Redesigning a nanobody against a bacterial peptidase

The target is a bacterial peptidase, or possibly one domain of it: MIASFKHKGLRAFYETGNAKGVRPDLSRRIAIILSILDEADSLDDLNRPSFRLHELSGARKGTWAMSVNGPWRITFTHENGKFSVLDLEQYH

The binder starts as this nanobody, with residues numbered sequentially along each chain: EVQLVESGGGLVQPGRSLTLSCAASGFRSPRFFIGWYRQAPGKQRELVAAIPFFLTISADSVKGRFTISRDNAKNSIYLQMNSLRPEDTALYYCAAKELARDITYWGQGTQVTVSS

All structures and outcomes here are computed, and none has been measured in the laboratory.

The first step swaps the binder's Arg31 to Gly, Phe54 to Ser and Glu98 to Arg, a combination predicted to be roughly neutral. In CDR1, Gly31 keeps a backbone hydrogen bond to target Ser35 but loses arginine's contacts with Tyr14 and salt bridge to Asp38. In CDR2, Ser54 touches only target Gly17, where the ring also covered Thr16. In CDR3, Glu98 only grazed target Glu39, whereas Arg98 forms a salt bridge with it, and binder Phe53 gains a contact with target Ser35. Gains may offset losses. The starting design remains the template, the best design so far, on which each new step is built.

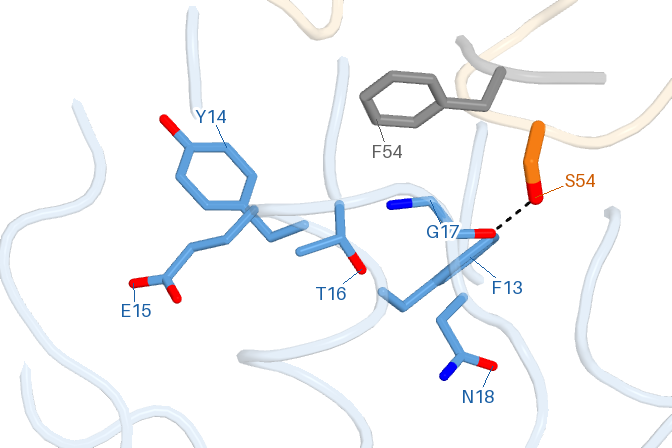
Phe54 to Ser, with the old side chain in gray, the new one in orange and target residues Phe13 through Asn18 in blue. In every panel, a dashed line is a polar contact in that particular model; only those that persist from model to model count as bonds in the text.

Swapping Phe54 to His alone is predicted to impair binding. The template's phenyl ring lies against target Thr16 and Gly17, but the variant cannot be placed reliably. A more polar ring may suit that spot less well, although the tolerated combination containing serine suggests that the cost of polarity depends on the accompanying swaps.

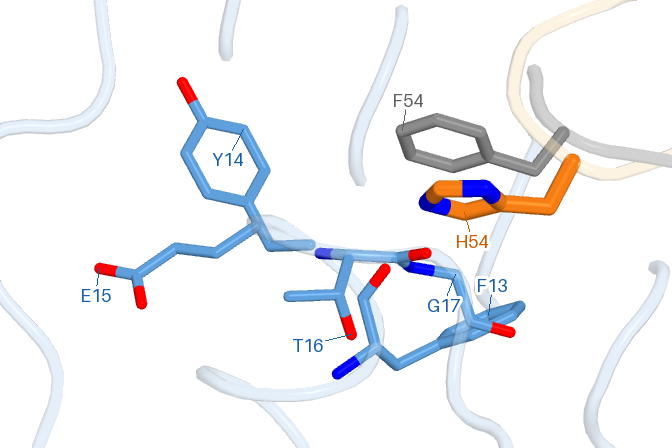
Phe54 to His, overlaid on the template's pose, beside target Phe13 through Gly17.

With Leu99 to Pro, the modelled interface deteriorates. This CDR3 leucine rests against target Ile36, while its backbone hydrogen bonds to Glu39 and Arg48. The variant has no dependable pose, but proline lacks an amide hydrogen and constrains the main chain, so it could disturb both kinds of contact.

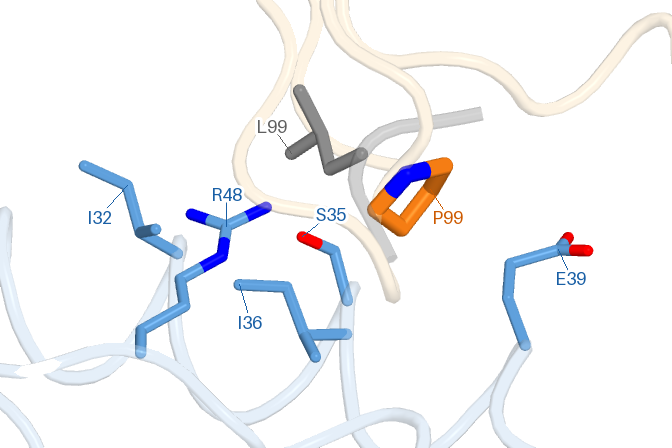
Leu99 to Pro, near target Ile36, Glu39 and Arg48.

The next swap, Phe33 to Glu in CDR1, is predicted to be deleterious. Phe33 has no persistent contact with the target and the variant's placement is uncertain, so contacts do not explain the result. The ring may support the nanobody's own loops.

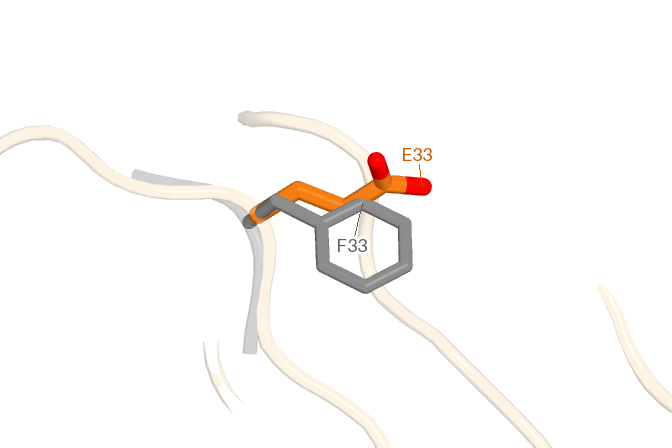
Phe33 to Glu, with no target residue close enough to be drawn.

Changing Leu55 to Asp in CDR2 is predicted to be advantageous. Leucine leans on target Arg28, whereas aspartate has no steady partner, and binder Arg31 also loses its salt bridge to target Asp38. These losses do not account for the gain. A longer-range attraction between the new carboxylate and target Arg28 is one possibility. The Asp55 design becomes the template.

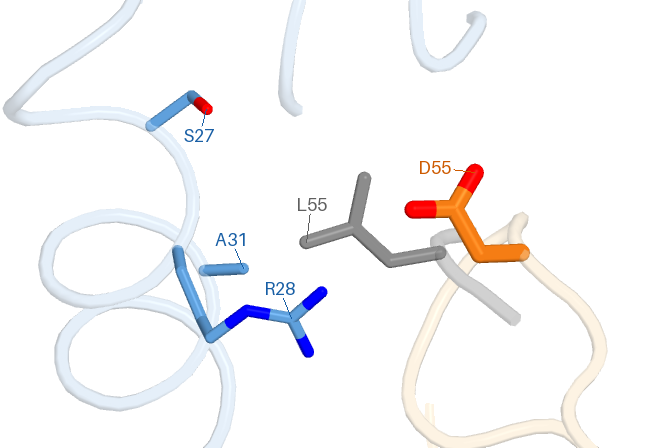
Leu55 to Asp, near target Ser27, Arg28 and Ala31.

On this template, Ala100 to Met is predicted to be damaging. The CDR3 alanine sets its methyl group against target Ile36 and makes a backbone hydrogen bond to Glu39. No convincing complex emerges with methionine, whose long side chain may not fit where the loop runs so close to the target.

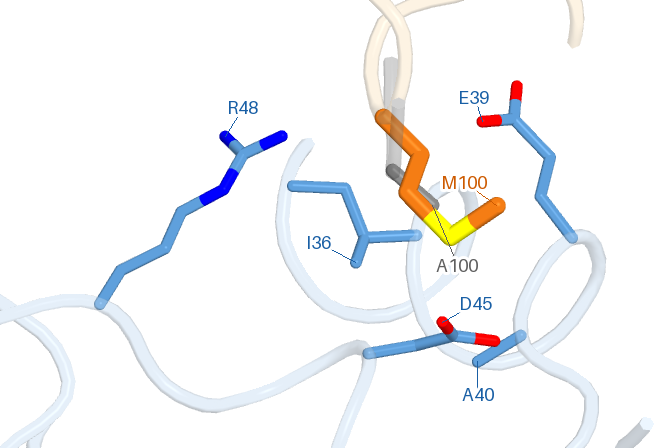
Ala100 to Met, with target Ile36, Glu39, Ala40, Asp45 and Arg48.

When Ala100 is swapped to Ser instead, the modelled interface deteriorates, and the pose is again uncertain. Serine is only a little larger than alanine, so bulk is unlikely to be the whole explanation. Burying a hydroxyl against target Ile36 may be costly, and together the two swaps suggest a need for something both small and nonpolar.

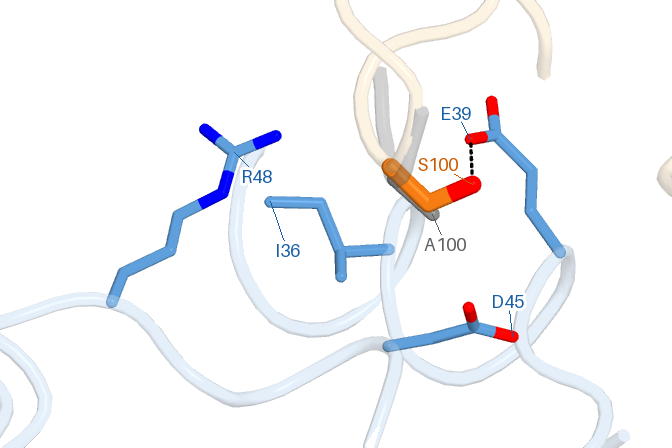
Ala100 to Ser, with target Ile36, Glu39, Asp45 and Arg48.

Leu99 to Ile is predicted to impair binding. The side chain keeps its size and hydrophobic character, yet the variant finds no reliable placement. Isoleucine branches closer to the main chain, which could spoil the fit against target Ile36 or shift the backbone away from Glu39 and Arg48. Shape appears to matter here as well as chemistry.

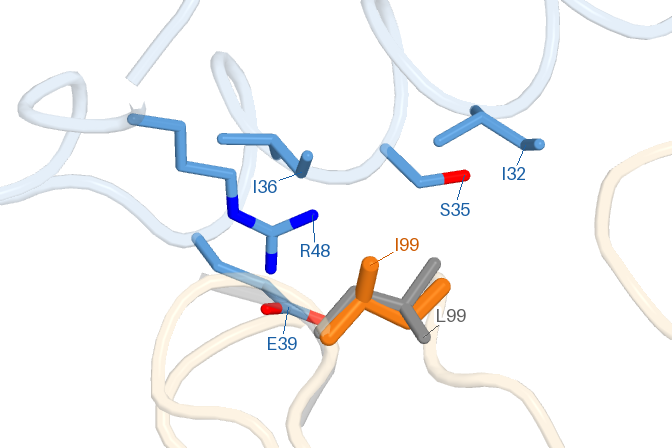
Leu99 to Ile, among target Ile32, Ser35, Ile36, Glu39 and Arg48.

In CDR2, Phe53 to Asp is predicted to be deleterious. The template's ring nestles against target Phe13 and Ala31, both nonpolar. The variant's contacts cannot be assigned, but a carboxylate there would probably have to shed water without gaining a charged partner.

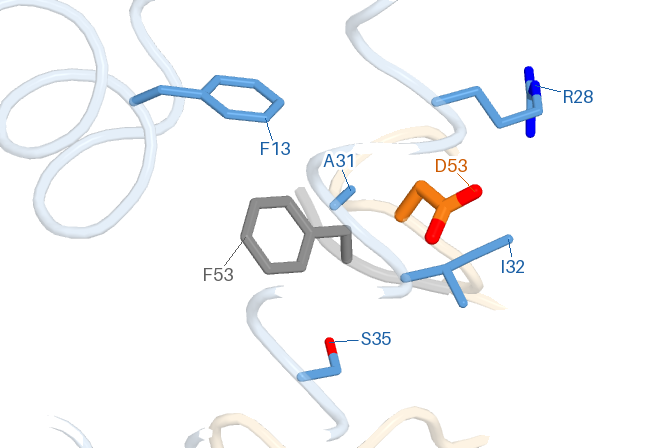
Phe53 to Asp, overlaid on the template's pose, near target Phe13, Ala31 and Ile32.

The next step combines Glu98 to Pro, Leu99 to Phe and Arg101 to Ser, and the modelled interface deteriorates sharply. In the template, Glu98 contributes little contact, Leu99 meets target Ile36, and Arg101 forms salt bridges with target Asp41 and Asp45. Serine cannot supply that charge, while proline and a larger ring may distort CDR3. With no trustworthy pose and three simultaneous swaps, the loss cannot be apportioned.

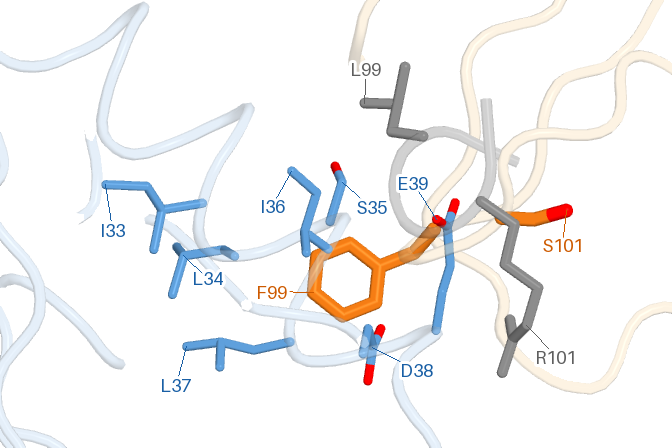
Leu99 to Phe and Arg101 to Ser, laid onto the template's pose, along target Ile33 through Glu39.

Together, Phe53 to Lys, Phe54 to Leu and Arg101 to Glu are predicted to be severely damaging. The binder loses one ring from target Phe13 and Ala31 and another from the stretch Glu15 to Gly17, and it has no clear docking position. Glu101 would also present a negative charge to target Asp41 and Asp45. Repulsion is plausible, although this step does not isolate it.

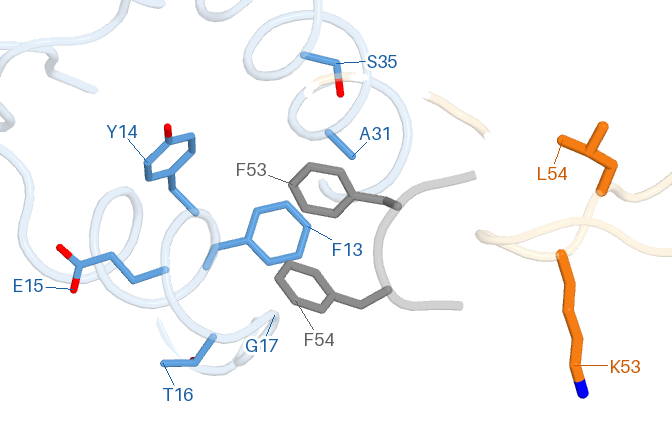
Phe53 to Lys and Phe54 to Leu, laid onto the template's pose, near target Phe13 through Gly17 and Ala31.

Swapping Phe54 to Glu, Glu98 to Asn and Leu99 to Thr is predicted to impair binding greatly. The new contacts are unresolved. Glu54 would put an acid near target Glu15, where a neutral ring lay, and Thr99 would offer target Ile36 a shorter, more polar side chain that branches like isoleucine. Either could contribute, and an effect of Asn98 cannot be excluded.

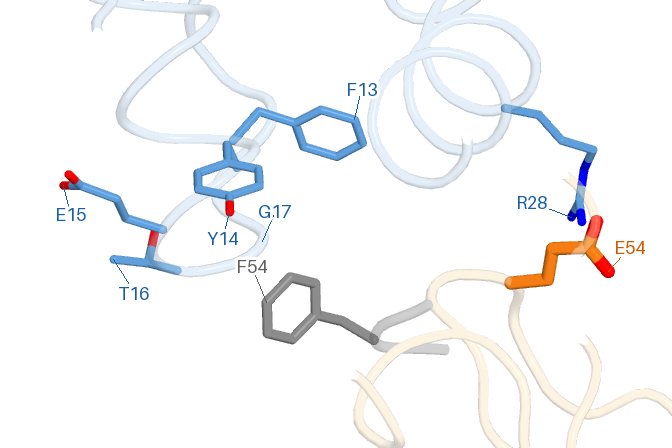
Phe54 to Glu, superimposed on the template's pose, with target Phe13 through Gly17 and Arg28.

The single CDR1 swap Ser29 to Asp is predicted to be strongly deleterious. Serine sits against target Asp38 and hydrogen bonds to it. Aspartate would replace that small donor with a second negative charge, a likely reason why the variant does not settle into a dependable pose.

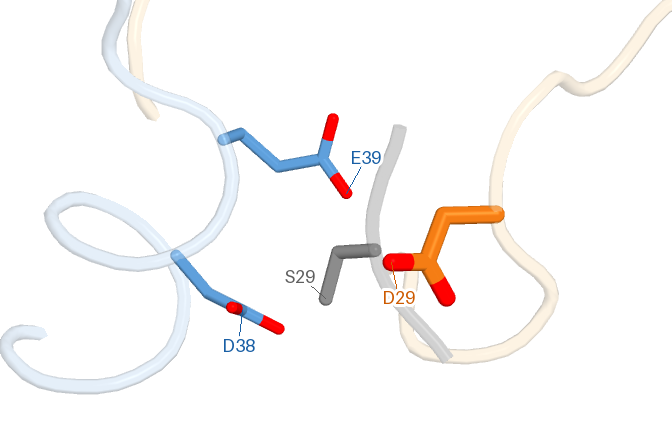
Ser29 to Asp, beside target Asp38 and Glu39.

With Phe53 to Leu, Ala100 to Leu and Arg101 to Thr, the modelled interface deteriorates greatly. Only the template's contacts are reliable enough to interpret. Leu53 would reshape the packing against target Phe13 and Ala31, Leu100 may crowd target Ile36, and Thr101 cannot form salt bridges with target Asp41 and Asp45. Their separate costs remain unknown.

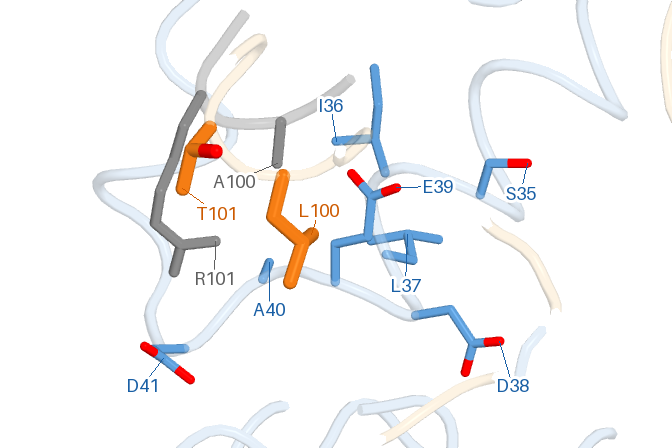
Ala100 to Leu and Arg101 to Thr, overlaid on the template's pose, along target Ser35 through Asp41.

Another step joins Arg28 to Lys, Arg31 to Leu and Leu99 to Tyr, and is predicted to be damaging. Binder Arg28 pairs with target Asp41, and lysine keeps the charge with a shorter reach. Arg31 lies against target Tyr14 and hydrogen bonds to its backbone, a bond that leucine's side chain cannot make. Tyr99 would add bulk near target Ile36. The variant's position is doubtful, and any of these changes could be responsible.

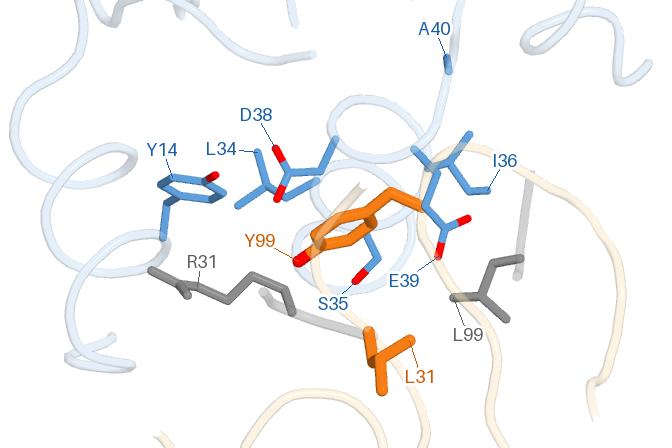
Leu99 to Tyr and Arg31 to Leu, laid onto the template's pose, near target Tyr14, Ile36, Asp38 and Glu39.

Arg31 to Gly, now on its own, is predicted to impair binding severely. It removes the side chain that engages target Tyr14 and leaves no credible pose. Yet the same swap is part of the tolerated first step, so the arginine is not always required. Ser54 or Arg98 may compensate there, or having Leu55 in place of Asp55 may matter. A swap's behaviour in one background is an unreliable guide to another.

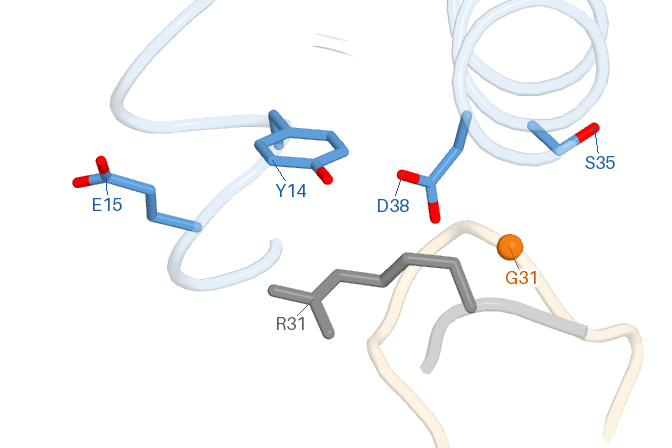
Arg31 to Gly, with target Tyr14, Glu15, Ser35 and Asp38.

Combining Arg28 to Asn, Arg31 to Tyr and Glu98 to Asn is predicted to be deleterious. Asn28 lacks the charge for a salt bridge to target Asp41, and Tyr31 may not reproduce arginine's hold on target Tyr14. Position 98 only brushes target Glu39 in the template. Losing positive charge near an acidic surface is a reasonable explanation, but there is no firm pose to support it.

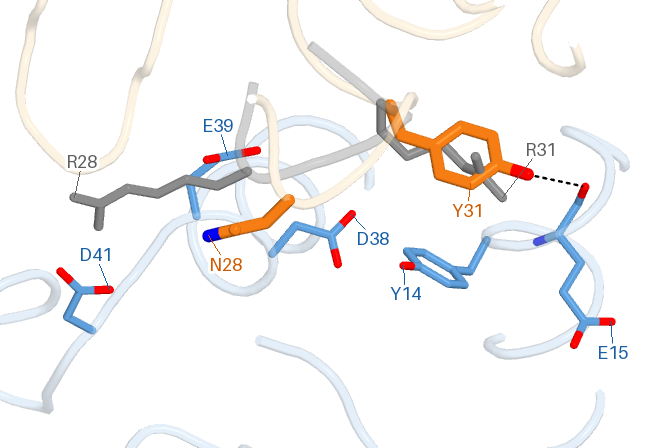
Arg31 to Tyr and Arg28 to Asn, near target Tyr14, Asp38, Glu39 and Asp41.

When binder Arg28 alone is swapped to Thr, the modelled interface deteriorates sharply. The variant cannot be positioned with confidence, and a short, neutral side chain cannot keep the salt bridge to target Asp41. Because nothing else changes, this is more direct evidence that the charge pair matters.

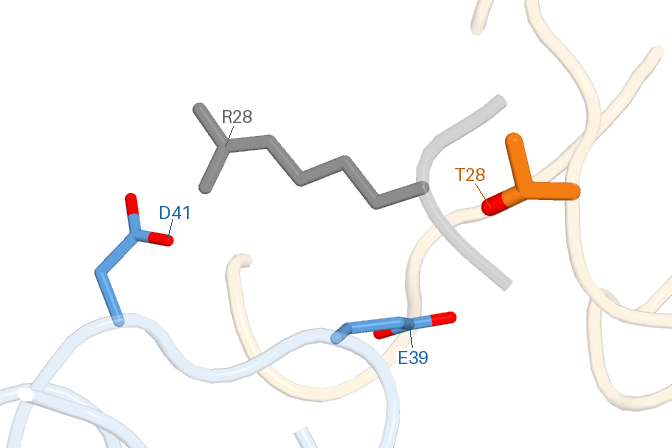
Binder Arg28 to Thr, superimposed on the template's pose, beside target Glu39 and Asp41.

The next step swaps Pro52 to Val, Phe53 to Thr and Asp55 to Tyr, and is predicted to be highly beneficial. Neither Pro52 nor Asp55 holds a steady contact, but Val52 now meets target Ala31 and Ile32, and Tyr55 lies across target Ser27, Arg28 and Ala31. Thr53 gives up the ring's contact with target Phe13, packs against Ala31 and Leu34, and hydrogen bonds to the backbone of Ala31. Binder Arg31 also regains its backbone hydrogen bond to target Ser35. The gain probably comes from CDR2 fitting more fully along this target helix, though no single swap can take the credit. All three are carried forward.

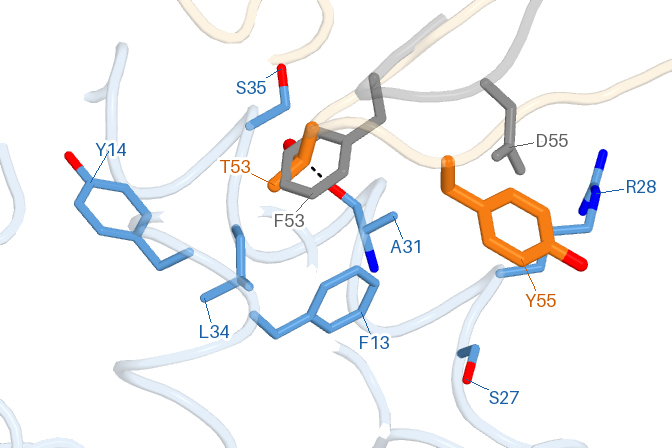
Phe53 to Thr and Asp55 to Tyr, near target Phe13, Ser27, Arg28, Ala31 and Leu34.

This design is the best overall: EVQLVESGGGLVQPGRSLTLSCAASGFRSPRFFIGWYRQAPGKQRELVAAIVTFYTISADSVKGRFTISRDNAKNSIYLQMNSLRPEDTALYYCAAKELARDITYWGQGTQVTVSS

It differs from the start by Pro52 to Val, Phe53 to Thr and Leu55 to Tyr. Its modelled interface is greatly improved over the original, although confidence in that interface is only moderate.

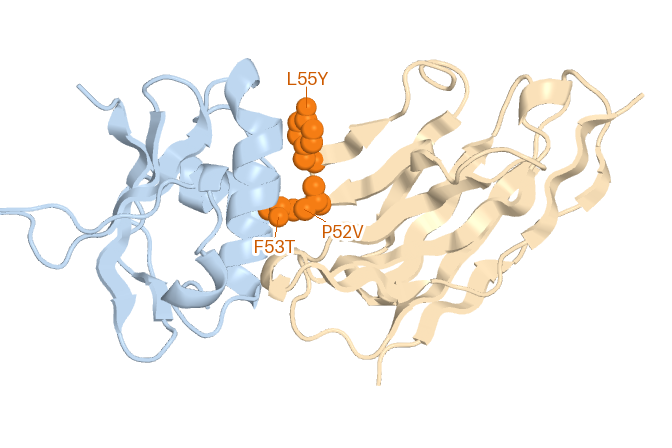
The whole final complex, with the target in pale blue, the binder in pale orange and the side chains that differ from the start as orange spheres.

The predictions favor a binder that meets the target's acidic patch with positive charges and hydrogen bond donors. Binder Arg28 pairs with target Asp41, and binder Ser29 bonds to target Asp38. Binder Arg101 bridges target Asp41 and Asp45, though it is only ever swapped in combinations. Arg31 is best kept against target Tyr14, since its loss is tolerated in just one combination. Acidic side chains facing this patch are best avoided.

Around target Ile36, the predictions favor a close nonpolar fit, with leucine at binder position 99 and alanine at 100, their backbones bonding to target Glu39 and Arg48. Proline or an earlier branch at 99 is disfavored, as is added bulk or polarity at 100. Binder Phe33 is also worth keeping, despite its lack of steady contact.

CDR2 offers the most room for change. The predictions favor keeping Phe54 against target Glu15 to Gly17, avoiding charge at position 53, and covering the helix around target Ala31 with a set of side chains that work together: a small hydrophobic valine at 52, a threonine that both packs and hydrogen bonds at 53, and a broad tyrosine ring at 55.